# Editing a minibinder against an archaeal protein adenylyltransferase

The surface covered here belongs to an archaeal protein adenylyltransferase and combines a largely hydrophobic helical face, an adjoining strand and nearby loops, with acidic side chains along the way. An 80-residue minibinder lies across it. All structures and binding outcomes below are computed, and none has been measured.

Target sequence: MDEKLQLSEEIKNKIISILVRHGIKKILVFGSYARNEATPHSDLDLIVEFPEGSTLLDHIGIEFELSEILNMKIDLLSQNGISPYIKDKIMKEAIVIYG

Starting binder: SRRKKAIERAIEEVEEAAEDGGDVEVIIEAGEFLAELDEELKKMVKSLIKKLKYVDGPEGLREIVEALLALLELLLEEEQ

Structure prediction before any mutation:
């Protein structure tokens, strides 16, 4: 039997709380969690728009904060840092959880 | 020191690769070098290299290059 994981409201609220503290106004989930295919080995894939002036290392620091608090593998992407073609594909499956 | 010189060499190689249109192999090798030098940075480097699958062309690679250089410069400062 396949074990499929979904985001609880508790986890969503923690994600929102942490990311909003960092100035993020819209949060999307993509990848296996968005497609209802997530397993215990799946990363939680998030894509957001970071405030101006933040660096990729800042973004990774936030990613680690999420991972530690949630005890999950997190992949946190900046909308501005990805190729337009890949962004287009992500947005077609993405689910807005905040904003 | 030998470590300081190795870090300086890695910085030069990444800077040269960035000018040559973003040679991805050099970027990955620099990340692996960084990961072997410092266990705290290993996770950060793995996340940074993972971002490569979402970028395309020299402009998209620029942020990753800048992040690698920032990490290498951090290690260089610690070598005083």

At the start, the binder's third helix makes most of the contacts. Its K43, M44, S47 and L48 cover target L56, L57, I60 and F64, while its K50, K51 and Y54 reach the acids and the strand. The fourth helix adds contacts with target L56 and L57.

Each round edits the template, meaning the best design so far, and is judged against it. Edits always refer to the binder, and target residues are labelled as such.

## Round 1: L48→F + K51→L + Y54→L

The predicted outcome is a large loss of affinity. No reliable bound structure emerges, so only the old contacts can guide us. In the template, K51 forms salt bridges with target E63 and D75, and Y54 hydrogen-bonds to that same aspartate. Leucine can do neither, which plausibly matters, though the bulkier F48 may also contribute.

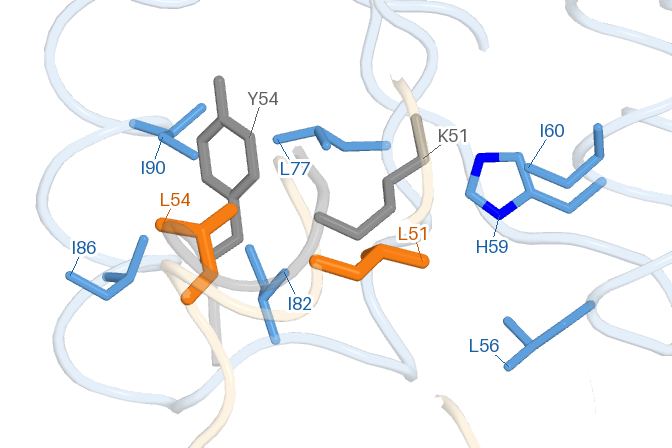
Y54→L and K51→L near target I60, L77 and I82, with old side chains gray, new ones orange and target residues blue. Each close-up shows one of several predicted models, with close polar atoms joined by dashes; the discussion ignores those that don't recur across predictions.

## Round 2: K43→R + L48→I + A70→F

The predicted effect is favorable for binding. R43 keeps lysine's contact with target F64 and adds a salt bridge to target E68. I48 reaches target L57 as well as L56 and I60, and F70 rests against that leucine, which alanine only grazed. Any of these could explain the gain. All three edits enter the template.

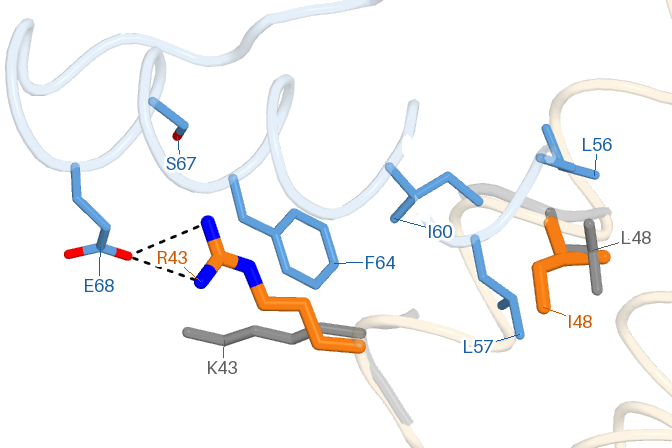
L48→I and K43→R beside target L56, L57, I60, F64 and E68.

## Round 3: R43→F + I48→L + E63→A

With these edits, the binder is expected to end up binding worse. F43 spreads across the target helix but cannot pair with target E68, and L48 gives up target L57. The added hydrophobic contact apparently fails to compensate. The template stays.

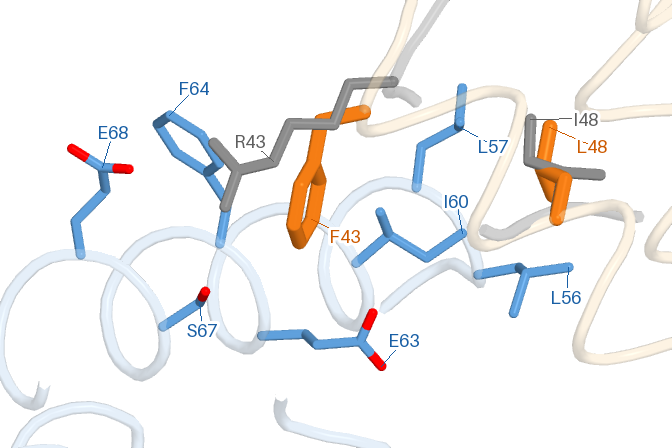
R43→F and I48→L near target L57, I60, F64 and E68.

## Round 4: R43→S + K53→I + I64→A

Predicted binding is far down against the template. S43 still touches target F64 but loses the salt bridge. The other edited positions have only glancing contacts, yet binder Y54 slips off target F30 and I90, suggesting a wider shift in fit.

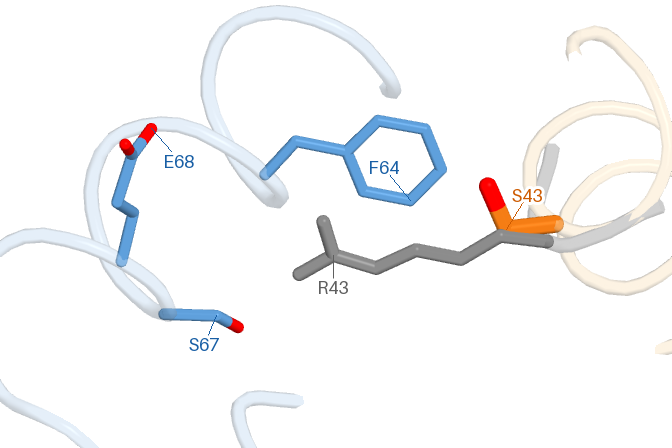
R43→S beside target F64, S67 and E68.

## Round 5: E63→W + I64→F + F70→L

This variant is predicted to associate less readily than the template. On the fourth helix, W63 gains contact with target T55, L56 and H59, F64 meets target L56, and L70 keeps target L57. Binder I48 loses that leucine, but the contacts do not clearly explain the decline.

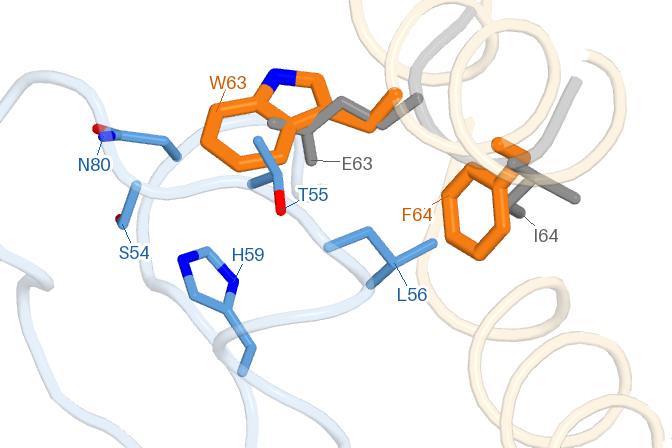
E63→W and I64→F near target T55, L56 and H59.

## Round 6: K53→A + Y54→V + F70→Y

The prediction is a loss of affinity. V54 retains the backbone hydrogen bond to target S83 and touches target I86. However, it loses tyrosine's hydrogen bond to target D75 and its packing against target F30, L77 and I90, the likeliest cost. Y70 still meets target L57.

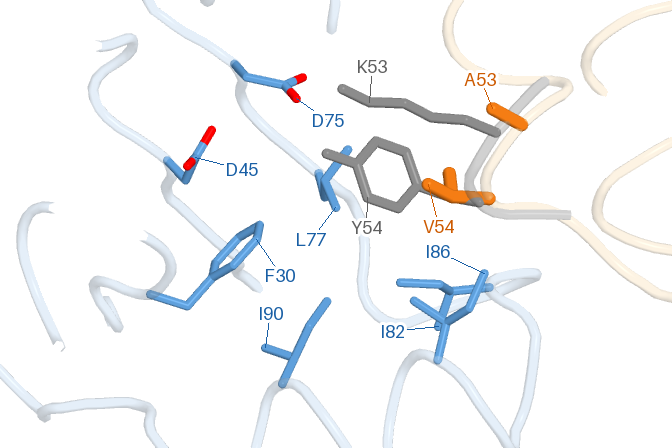
Y54→V and K53→A near target F30, D75, L77 and I86.

## Round 7: R43→Y + D56→Q + E63→F

The computed effect is strongly unfavorable for binding. Y43 hydrogen-bonds to target E63 but gives up the bridge to target E68. In the binder's loop, Q56 touches target S83 without aspartate's hydrogen bond, and binder F63 reaches target G81. Binder M44 and S47 also leave target F64, so several losses may add up.

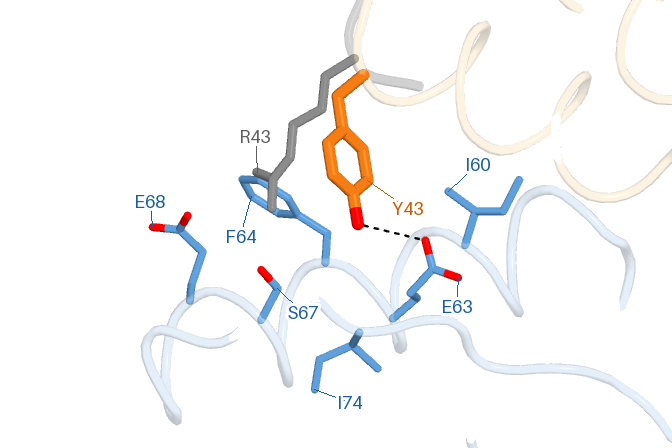
R43→Y beside target I60, E63, F64 and E68.

## Round 8: K50→R + F70→T + L74→E

Here the binder is expected to bind about as well as before. R50 trades lysine's salt bridge with target D43 for bridges to target E63 and D75. The smaller T70 still touches target L57, and binder position 74 has no lasting target contact. The edits could be individually neutral or could offset one another. None is kept.

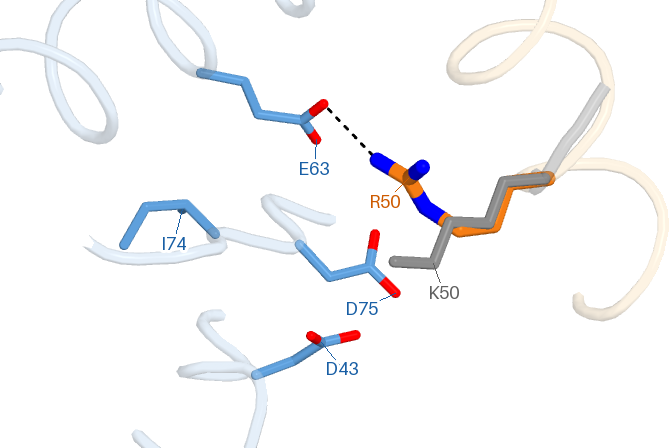
K50→R among target D43, E63 and D75.

## Round 9: K50→Y + K51→V + G60→Y

Modelled binding falls far below the template's. The bound arrangement is too uncertain to read. Both lysines faced target acids, so removing their charges is a plausible cause, although replacing glycine with a large ring near target G81 could also interfere.

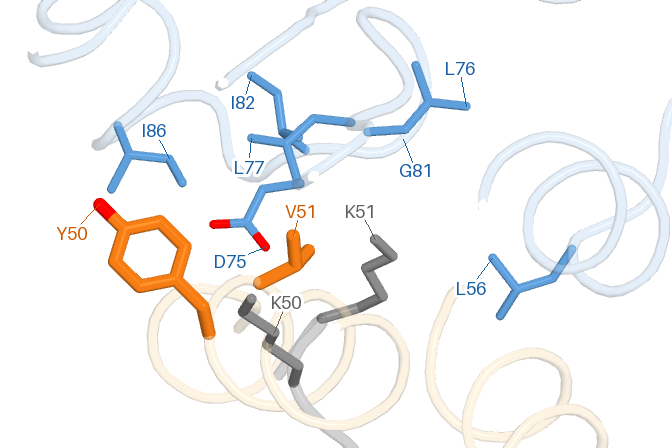
K51→V and K50→Y near target D75, L76 and L77.

## Round 10: M44→V + K51→R + A67→V

The variant is predicted to associate much less readily. R51 keeps the bridge to target E63 and the hydrogen bond to the backbone of target L76, but misses target D75. Binder Y54 loses its bond to that aspartate too, hinting that charge alone is insufficient at position 51. V44 also leaves target L57, while V67 keeps alanine's contacts.

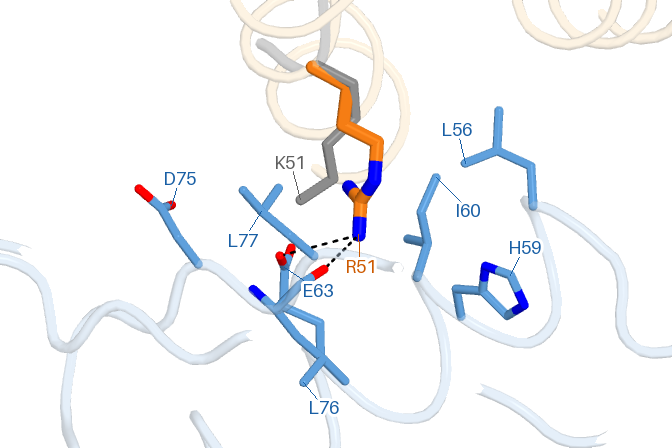
K51→R beside target E63, D75 and L76.

## Round 11: R43→E + Y54→E + V55→F

A large loss of affinity is predicted. Binder E43 loses the bridge to target E68, and E54 puts a negative charge close to target D75, where tyrosine made a hydrogen bond. Repulsion is a reasonable inference, and F55's new packing against target G81 and I82 does not rescue the design.

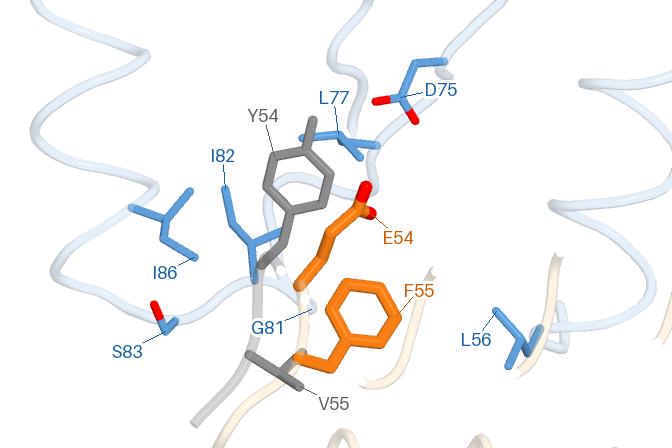
Y54→E and V55→F near target D75, L77, G81 and I82.

## Round 12: R43→W + K51→F + L71→S

These edits are computed to be strongly unfavorable for binding. No dependable complex emerges. Aromatic rings replace two cations that paired with target E68, E63 and D75, which probably matters more than altering L71's light contact with target L57.

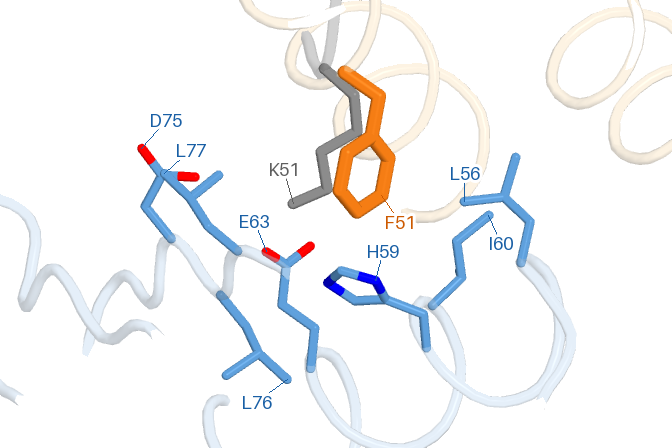
K51→F near target E63, D75, L76 and L77.

## Round 13: K50→S + E63→L + A67→L

The binder is expected to end up binding far worse. Its placement is again unresolved. Serine cannot replace K50's salt bridge, and leucine may crowd the spot where A67 meets target L56 and L57, but neither idea is tested alone.

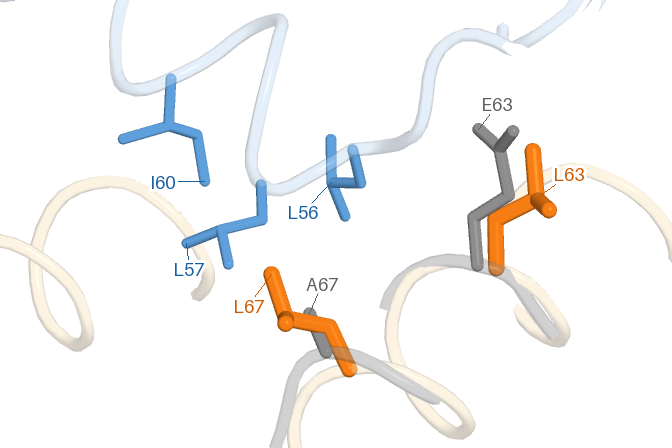
A67→L and E63→L near target L56, L57 and I60.

## Round 14: I27→L + M44→T + K50→R

Predicted binding is up against the template. R50 again bridges target E63 and D75, and now also lies against the aspartate. T44 only brushes the hydrophobic face that methionine pressed against, and L27, on the second helix, makes no persistent target contact. Since K50→R also appeared in neutral round 8, it cannot take sole credit. All three edits enter the template.

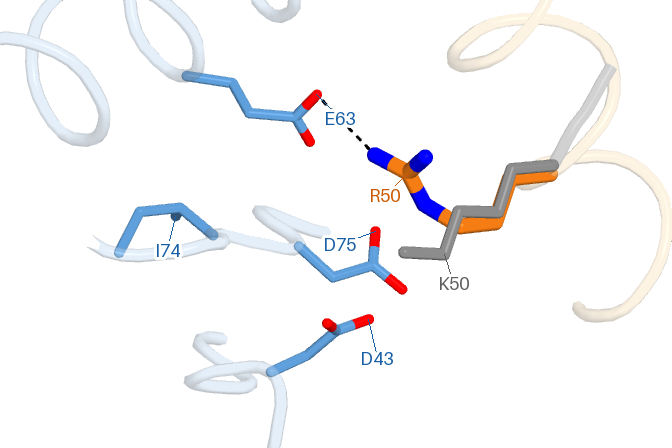
K50→R beside target D43, E63 and D75.

## Round 15: R9→E + L34→I + G60→S

This variant is predicted to associate about as readily as the template. Binder positions 9 and 34 lie outside the interface, and S60 skims target G81 as glycine did, consistent with little change. The template stays.

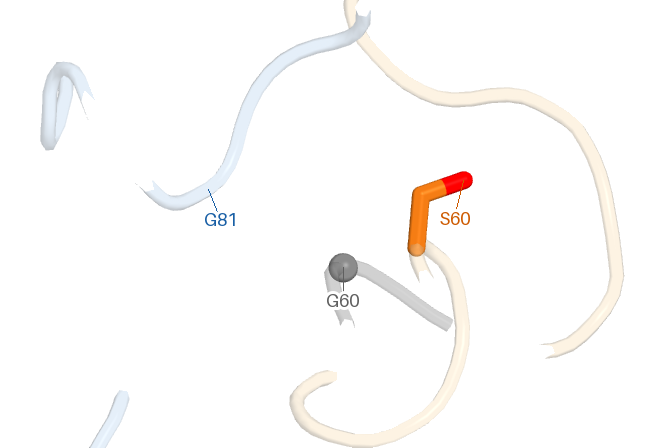
G60→S beside target G81.

## Round 16: T44→R + Y54→N + E63→D

The predicted outcome is a large drop in affinity. N54 keeps the backbone bond to target S83 but loses target D75 and L77, probably because it is too short. R44 also brings a charge against hydrophobic target L57 and F64, while binder D63 stays peripheral. These edits are dropped.

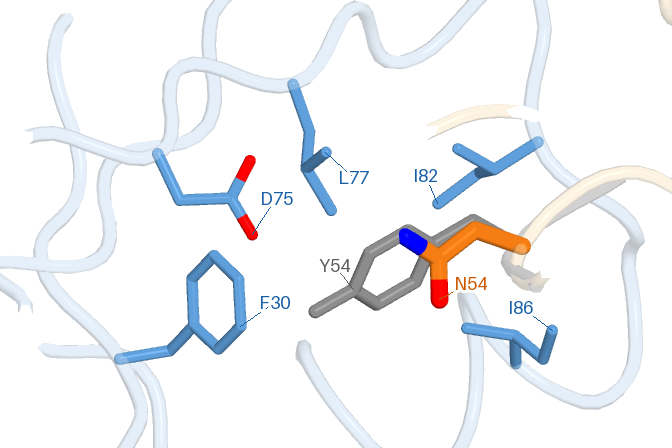
Y54→N near target D75, L77 and I86.

## The resulting design

The best design comes from round 14 and carries I27→L + K43→R + M44→T + L48→I + K50→R + A70→F. It has a confidently modelled interface and is predicted to bind far better than the start.

Final binder: SRRKKAIERAIEEVEEAAEDGGDVEVLIEAGEFLAELDEELKRTVKSIIRKLKYVDGPEGLREIVEALLFLLELLLEEEQ

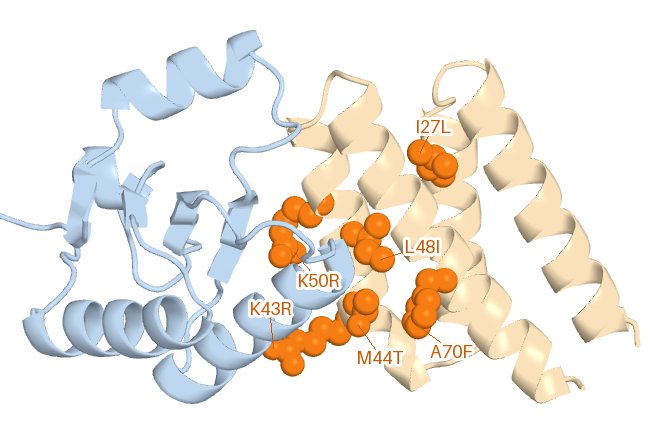
The whole final complex, with the target pale blue, the binder pale orange and side chains that differ from the start as orange spheres.

## What this target wants

The predictions favor a third helix that matches the target's acids while covering its hydrophobic face. Keep binder K51, which engages target E63, D75 and the L76 backbone, and binder Y54, which combines a bond to target D75 with packing on target L77. Every round replacing either fares worse, although always alongside other edits.

At binder position 43, they favor arginine, reaching across target F64 to E68. Position 50 suits arginine or lysine. Binder S47 and I48 cover target L56, I60 and F64, while binder A67, F70 and L71 gather around target L57. Position 70 appears less demanding, since threonine occurs there in a neutral round.

The predictions argue against trading those cations for hydrophobic groups, placing an acid beside target D75, shortening binder Y54 or enlarging binder A67. Extra bulk at binder position 63 never accompanies a predicted gain, even when it adds contacts.